Substitutions in a minibinder against a Fido domain-containing protein

The target is a Fido domain-containing protein from Pseudonocardiaceae.

Target sequence: MADWRYLTSAELIELSRPHGAGPVIKPEGLESAVAAPARTFGGDELYPDVADKAAALAYGVVKVHHPFMDGNKRTAAIGMLTFCYVNGFVPMITQSELVALIVLAARGDADQAAMAGFVRDRLS

Starting binder sequence: MAALAEDLRRASLAEVFRVMGRILREEPGLDLAEVLRALMAPGAARPRTLRRVRRYVRRELAARRTGRPPRR

Structure prediction before any mutation:
Amino acid sequence: MADWRYLTSAELIELSRPHGAGPVIKPEGLESAVAAPARTFGGDELYPDVADKAAALAYGVVKVHHPFMDGNKRTAAIGMLTFCYVNGFVPMITQSELVALIVLAARGDADQAAMAGFVRDRLS
Amino acid sequence: MAALAEDLRRASLAEVFRVMGRILREEPGLDLAEVLRALMAPGAARPRTLRRVRRYVRRELAARRTGRPPRR
């Protein structure tokens, strides 16, 4: 079992605060988004690599749960990159690429698997 | 400065986020992904971005030594 570093609800709140995001309006949704990367089924991880996990977090914030009143896109973007960094991966993604991906996810035009693929292709 | 996050526990992510937020407010033309990379993986950061980010980290550390919070 890999020794993953997961972000907490408190860390996601701290991530969002300096950029003017918040307040939390759906605390159960926030907990669900934060928990998603570690989710298992039948003892197997649903999201086994860093790209899958980072995408699960971001998609959970920006599309599925929308836990903040404002700033869900920015929080998802920063959270996705931070998840990679704290697990020892360097995402070589520009701001323009990141914004485009998050906007597509928010619109429903990119699914979680597409986000994971995008991240995976750019890991250093 | 490269080690801002390396020596720190979970609480130091909050410092990284605060410093990043300040940098982007004061220099809105900087690329968010490059700023975060300079803070989290300085070996992979562009030298110009790293130098700019290091100035903000030094200011943050200096402000903490005086007990005054940094200006917003």
């Amino acid at each position: 079992m890999a020794d993953w570093r997961y972000l907490t609800s408190a860390e996601l709140i701290e991530l969002s605060r300096p950029h003017g995001a918040g307040p939390v309006i759906k605390p159960e949704g926030l907990e669900s988004a934060v928990a998603a990367p570690a989710r298992t089924f039948g003892g197997d991880e649903l999201y086994p690599d860093v790209a899958d996990k980072a995408a699960a977090l971001a998609y959970g914030v920006v599309k599925v749960h929308h836990p903040f009143m404002d700033g869900n896109k920015r929080t998802a973007a920063i959270g996705m990159l931070t998840f990679c960094y704290v697990n020892g991966f360097v995402p070589m993604i520009t701001q323009s690429e990141l914004v485009a991906l998050i906007v597509l996810a928010a619109r429903g035009d990119a699914d979680q698997a597409a986000m994971a693929g995008f991240v995976r292709d750019r890991l250093s | 400065m490269a080690a801002l996050a390396e020596d720190l526990r979970r609480a130091s992510l909050a410092e990284v986020f605060r410093v990043m937020g300040r940098i982007l407010r004061e220099e809105p033309g900087l690329d968010l992904a490059e700023v975060l990379r300079a803070l989290m993986a300085p070996g992979a950061a562009r030298p110009r971005t790293l130098r700019r980010v290091r100035r903000y980290v030094r200011r943050e550390l200096a402000a903490r030594r005086t007990g005054r919070p940094p200006r917003r």

All structures here are computed models of binder and target together, so every outcome is a prediction rather than a measurement.

The first mutant changes Ala33 to Val in the binder's third helix, where alanine touches target Thr94. It is predicted to be harmless, and the starting design remains the running best. Valine reaches target Leu81, Ile93 and Gln95, but binder Asp31 loses its hydrogen bond to the Gln95 backbone, which may offset the added packing.

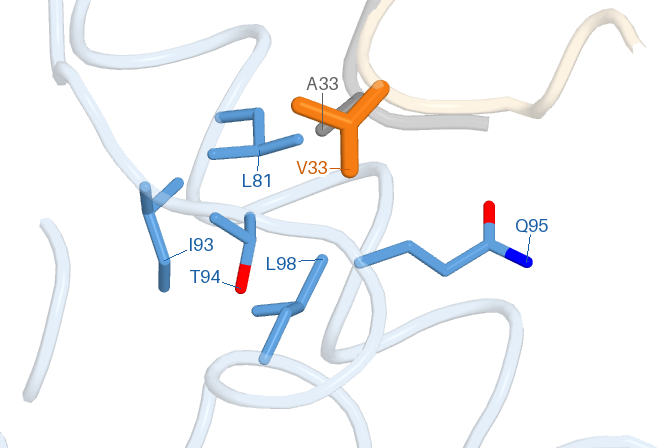
Ala33 to Val near target Leu81, Ile93, Thr94 and Gln95, with the old side chain gray, the new one orange and target residues blue. The close-ups each come from a single predicted structure, whose polar contacts are dashed; only those that persist from model to model count as bonds in the text.

Ala14 to His replaces a small side chain in the binder's second helix that rests against target Glu14. The mutant is predicted to bind far worse. Histidine adds a hydrogen bond to that glutamate, while binder Met20 loses touch with target His19. These small changes do not explain so large a drop.

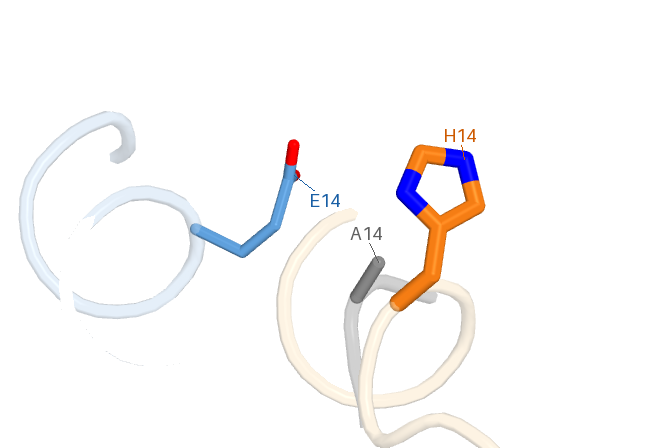
Ala14 to His beside target Glu14.

Gly21 to Arg is paired with Met40 to Ile. The glycine, in the second helix, only grazes target Pro18 and His19, and the methionine, in the third, lies against target Tyr85. The pair is expected to reduce affinity sharply. No reliable binding arrangement emerges, and the two effects cannot be separated.

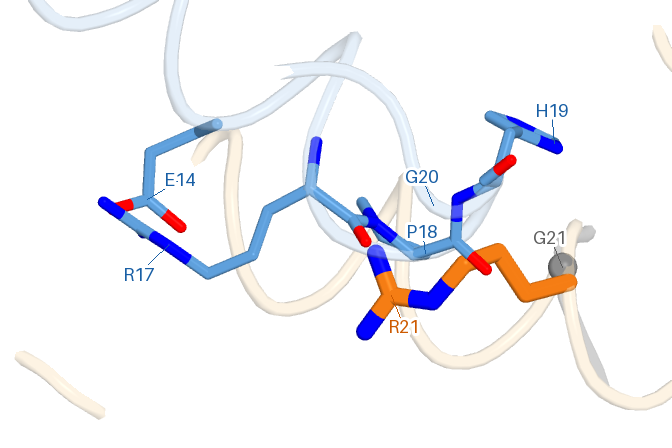
Gly21 to Arg near target Glu14, Pro18 and His19.

Ala44 to Ser alters a binder loop residue in faint contact with target Val90. This mutant scores far below the running best. Serine is equally peripheral, but binder Met20 loses target His19 and Ile78, and binder Arg25 loses its hydrogen bond to the target Pro18 backbone. Why a loop hydroxyl would have these distant effects is unclear.

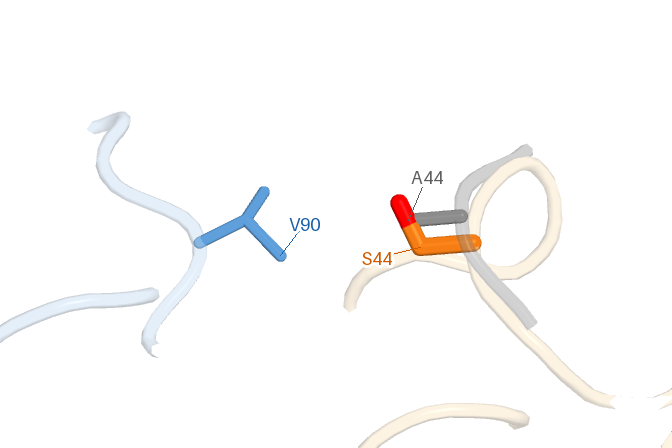
Ala44 to Ser beside target Val90.

Gly21 to Tyr puts a ring where the binder only skims target Pro18 and His19. It is predicted to bind far better and becomes the running best. Tyrosine meets target Pro18, Arg74 and Ile78 and hydrogen bonds to the Leu15 backbone, while binder Arg18 gains a salt bridge with target Glu14. The ring probably fills space that glycine leaves empty, outweighing the loss of the Met20 contact with target His19 and the Arg25 bond to target Pro18.

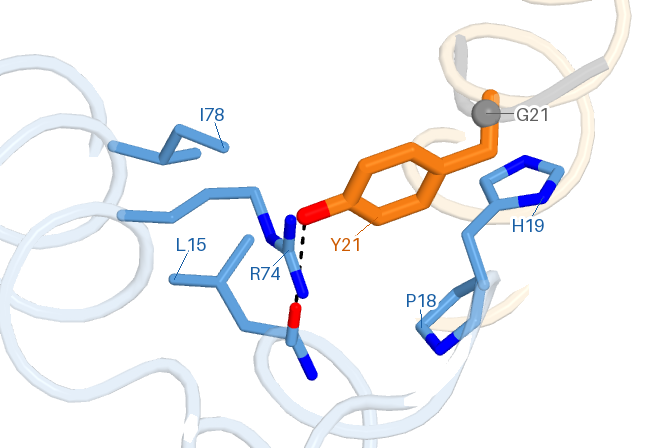
Gly21 to Tyr among target Leu15, Pro18, Arg74 and Ile78.

Leu36 to Phe, made on the Tyr21 design, enlarges a third-helix residue seated against target Leu81 and Tyr85. The substitution is predicted to destabilize the complex severely. The model finds no dependable placement for the binder, perhaps because a rigid ring does not fit the space leucine occupies.

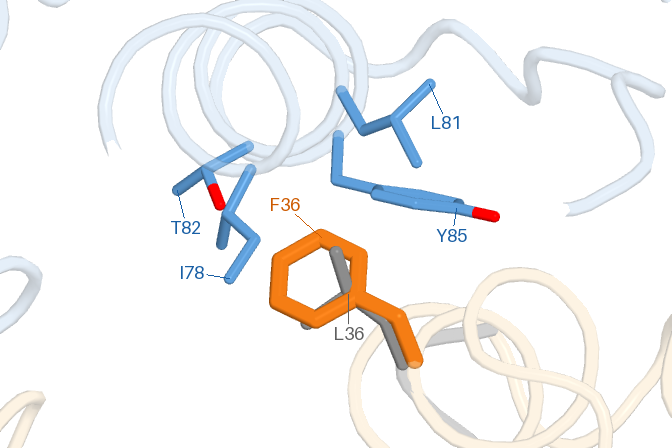
Leu36 to Phe near target Leu81, Thr82 and Tyr85.

Tyr21 to Thr exchanges the residue that bonds to the target Leu15 backbone and touches Pro18, Arg74 and Ile78. Predicted binding is far worse, with no well-defined complex. Threonine retains a hydroxyl but is probably too short to reach the same backbone or cover the same surface.

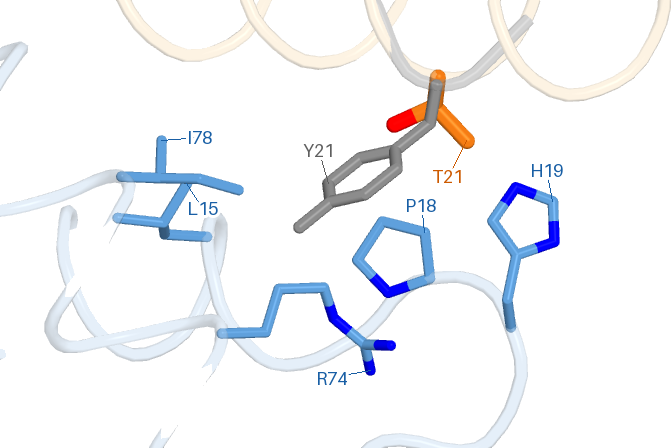
Tyr21 to Thr near target Leu15, Pro18, Arg74 and Ile78.

The next mutant combines Leu13 to Tyr with Asp31 to Thr. The leucine, in the second helix, contacts target Glu11, Thr82 and Val86, and the loop aspartate touches target Gln95 and bonds to its backbone. The combination scores far below the running best and leaves the binder's position uncertain. Crowding at position 13 or loss of the aspartate's bond could each contribute.

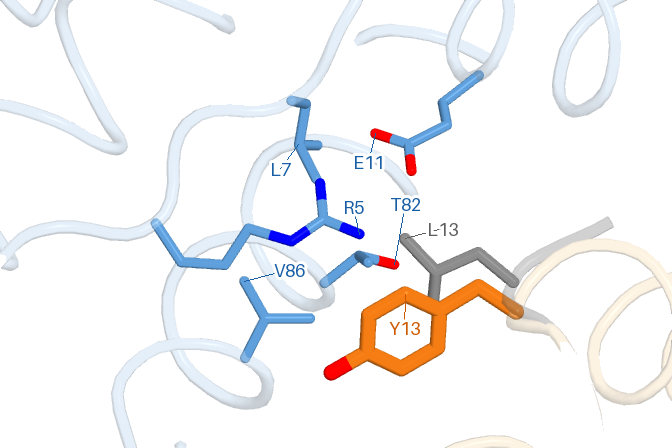
Leu13 to Tyr near target Glu11, Thr82 and Val86.

Arg25 to Leu and Ala33 to Trp replace binder residues that touch target His19 and Thr94, respectively. Together they are predicted to be very harmful, and no convincing complex forms in the model. Tryptophan may be too large for a site that accepts valine, although the loss of arginine could also matter.

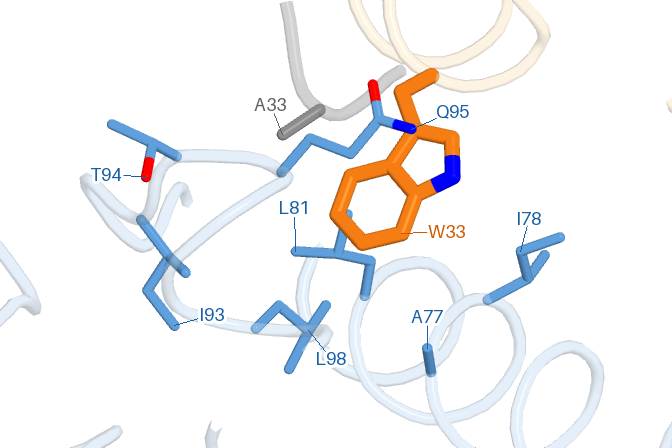
Ala33 to Trp near target Leu81, Ile93, Thr94 and Gln95.

Tyr21 to Lys comes with Arg37 to Ile. The tyrosine occupies the site around target Leu15 and Pro18, while the third-helix arginine lies along target Tyr85 and Met92 and bonds to the Pro91 backbone. A large loss of affinity is expected. The binder has no settled placement, plausibly because both helices give up a residue that combines packing with a backbone hydrogen bond.

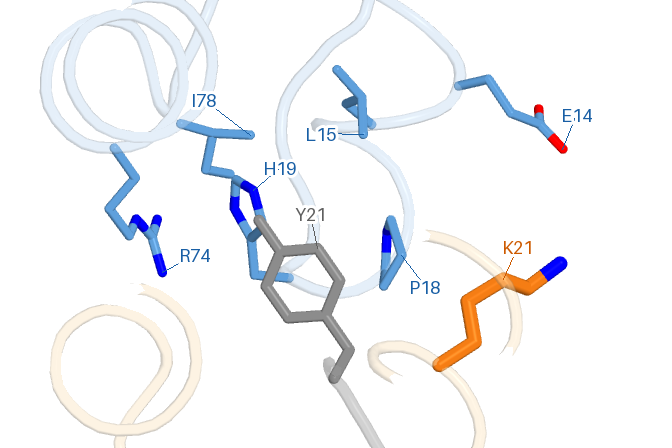
Tyr21 to Lys near target Glu14, Leu15, Pro18 and Arg74.

Met20 to Trp and Asp31 to Gln alter the binder's contacts with target Ile78 and Gln95, respectively. The mutant is predicted to bind far worse, and its docking is unresolved. A bulky indole may not fit where flexible methionine does, but the aspartate change is not tested separately.

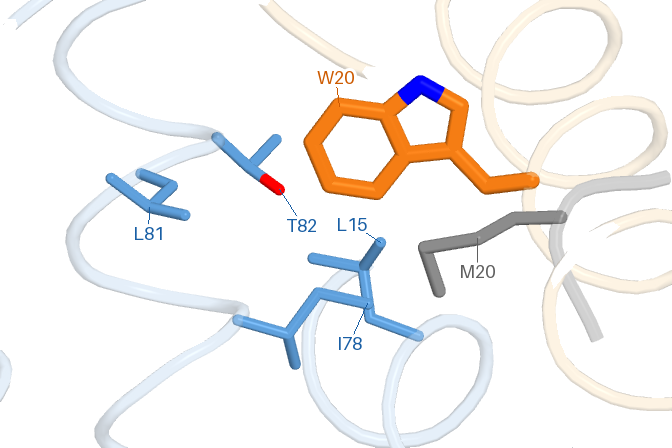
Met20 to Trp near target Leu15, Ile78, Leu81 and Thr82.

Tyr21 to Arg, on its own, puts a charged chain in place of the ring that meets target Leu15, Pro18, Arg74 and Ile78. It scores far below the running best. Arginine still touches Pro18 but turns to target Glu14, forming a salt bridge and a backbone hydrogen bond, while binder Arg18 loses its own bridge to that glutamate. The mutant appears to trade one salt bridge for another while giving up the ring's fit and its bond to Leu15.

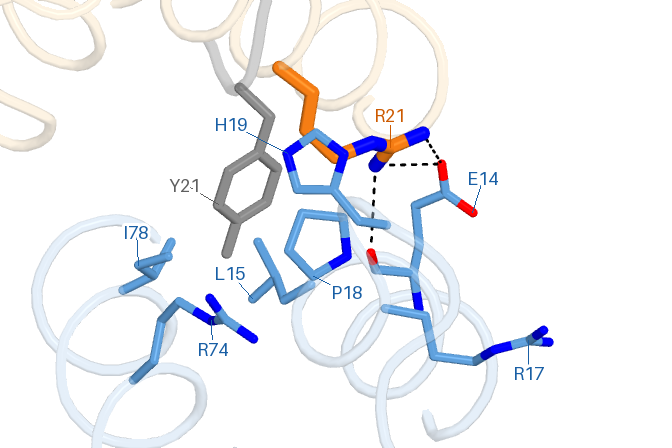
Tyr21 to Arg near target Glu14, Leu15, Pro18 and Arg74.

Leu13 to Gly removes the side chain that contacts target Glu11, Thr82 and Val86. The change is predicted to destabilize the complex greatly, and no trustworthy arrangement results. Glycine likely leaves a gap at the interface and may also loosen the binder's second helix.

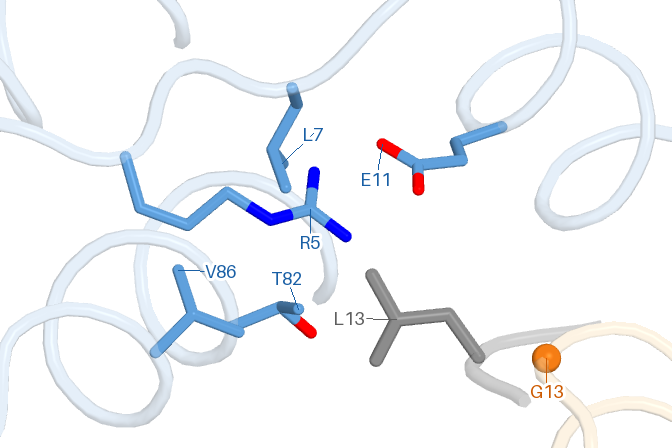
Leu13 to Gly near target Glu11, Thr82 and Val86.

Tyr21 to Ser shortens the residue that spans target Leu15, Pro18, Arg74 and Ile78. Affinity is expected to fall steeply, and the model cannot place the binder reliably. As with threonine, a hydroxyl close to the helix seems no substitute for one carried outward on a ring.

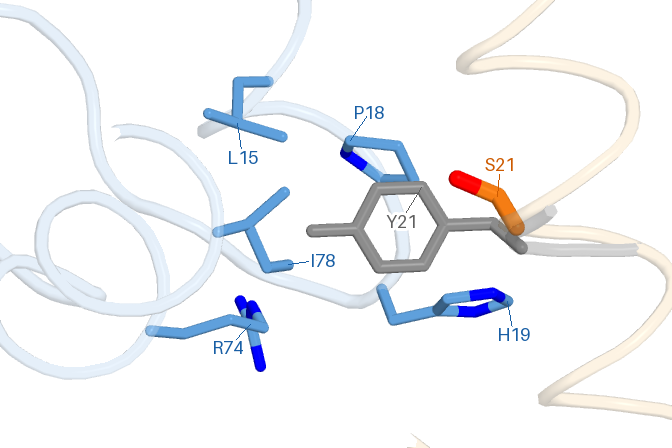
Tyr21 to Ser near target Leu15, Pro18, Arg74 and Ile78.

Ala3 to Arg is combined with Leu32 to Pro. The alanine, in the first helix, has no lasting target contact, whereas the leucine, at the start of the third, touches target Ile78 and Gln95 and bonds to Gln95 through its own backbone. The pair is predicted to be very harmful and gives no clear binding mode. Proline is the likelier cause, since it lacks both leucine's reach and a backbone NH, but it is not isolated.

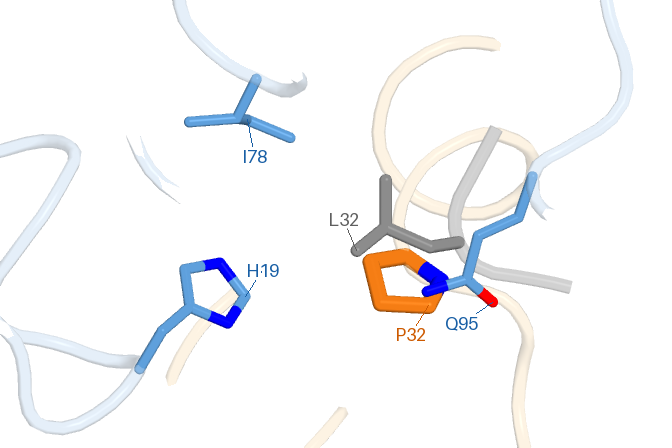
Leu32 to Pro near target His19, Ile78 and Gln95.

Ala2 to Thr accompanies Ala33 to Val. The first alanine makes no steady target contact, and the second touches target Thr94. This mutant is predicted to bind better and becomes the running best, carrying both substitutions forward with Tyr21. Thr2 stays off the interface, Val33 meets target Leu81 and Gln95, and binder Arg37 gains a bond to the target Ile93 backbone. Binder Tyr21 and Leu32 lose their packing with target Ile78 and Gln95, respectively. Valine's extra nonpolar surface may help, but it made no difference alone in the starting design, so neither substitution can take sole credit.

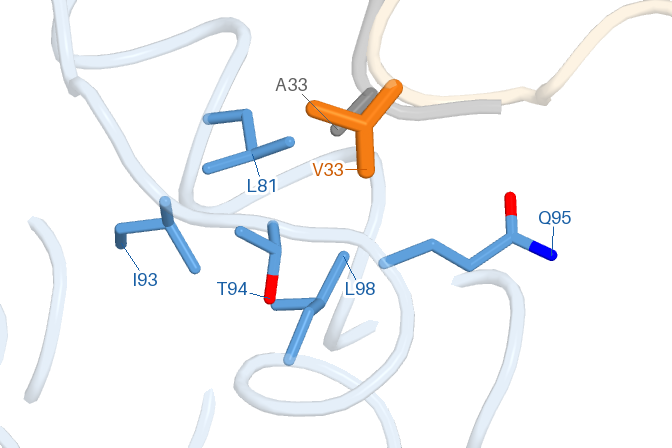
Ala33 to Val near target Leu81, Ile93, Thr94 and Gln95.

Leu36 to Tyr again places a ring where leucine meets target Leu81 and Tyr85. The mutant scores far below the new running best. Tyrosine keeps both contacts and hydrogen bonds to target Thr82, but its neighbors shift: binder Met20 loses target Ile78, and binder Arg37 no longer lies against target Tyr85. Together with the phenylalanine result, this suggests that a ring here crowds the interface.

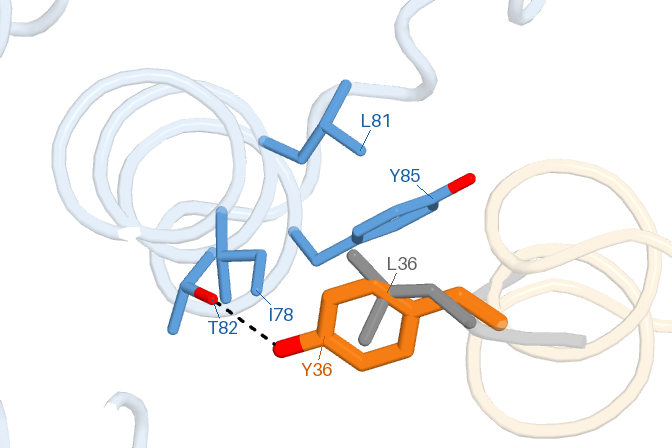
Leu36 to Tyr among target Ile78, Leu81, Thr82 and Tyr85.

Arg18 to Asp is paired with Leu32 to Pro. The binder arginine forms a salt bridge with target Glu14, and the leucine touches target Ile78 and makes a backbone bond to Gln95. Predicted binding is far worse. Neither new residue holds a steady target contact, and binder Met20 also loses Ile78. Aspartate would be expected to repel the glutamate, and proline cannot donate a backbone hydrogen bond, so either may be responsible.

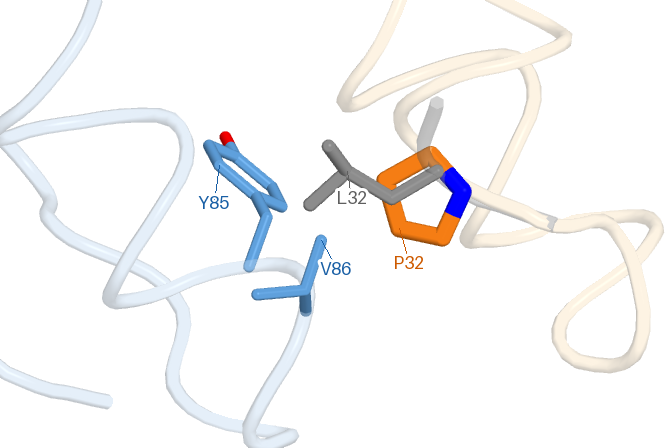
Leu32 to Pro, shown with target Tyr85 and Val86.

Tyr21 to His comes with Ala41 to Met. The tyrosine now touches target Leu15 and Pro18 and bonds to the Leu15 backbone, and the loop alanine rests on target Tyr85. The pair is expected to reduce affinity, though less than the other replacements of Tyr21. Histidine keeps the hydrogen bond and the Pro18 contact but no longer packs against Leu15. Methionine extends to target Val90, while binder Arg37 loses its bonds to the target Pro91 and Ile93 backbones. A smaller ring or a displaced arginine could account for the decline.

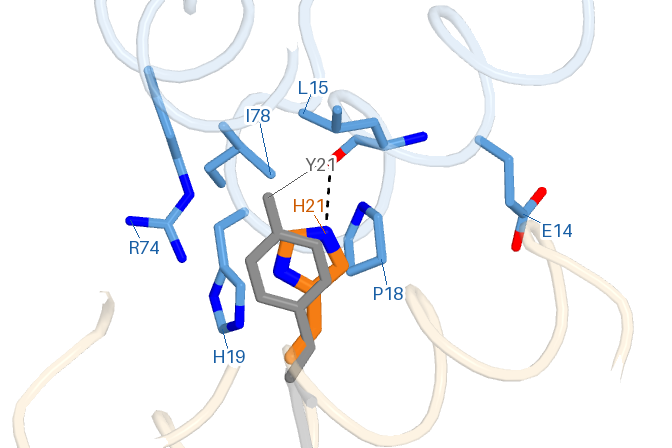
Tyr21 to His near target Leu15, Pro18, Arg74 and Ile78.

The best design overall carries Ala2 to Thr, Gly21 to Tyr and Ala33 to Val. It is predicted to bind far better than the starting design, with a confidently modeled interface.

Final binder sequence: MTALAEDLRRASLAEVFRVMYRILREEPGLDLVEVLRALMAPGAARPRTLRRVRRYVRRELAARRTGRPPRR

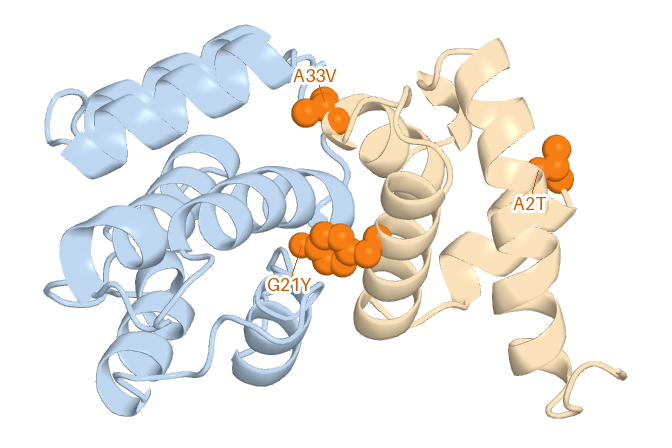
The final complex, with the target pale blue, the binder pale orange and the substituted side chains as orange spheres.

The predictions favor a binder whose second and third helices lay closely fitted side chains across the target. The clearest preference is for tyrosine at binder position 21, where it covers target Leu15 and Pro18 and bonds to the Leu15 backbone. Leucine suits position 13, by target Thr82 and Val86, and position 36, by target Leu81 and Tyr85. Binder Phe17, Met20, Leu32 and Met40 extend this nonpolar surface, while position 33 accepts alanine or valine and position 14 prefers alanine to histidine. The modeled polar anchors are binder Arg18 to target Glu14, the binder Leu32 backbone to target Gln95, and binder Arg37 to target Tyr85 and the Pro91 and Ile93 backbones, though none of these residues is changed alone.

The predictions disfavor short polar or positively charged side chains at position 21, rings at 36, glycine at 13 and serine at 44. Proline at 32, tryptophan at 20 or 33 and tyrosine at 13 are also suspect, on the weaker evidence of paired substitutions. An added hydrogen bond or salt bridge does not by itself improve predicted binding, and appears most useful when its side chain also fits the surrounding surface.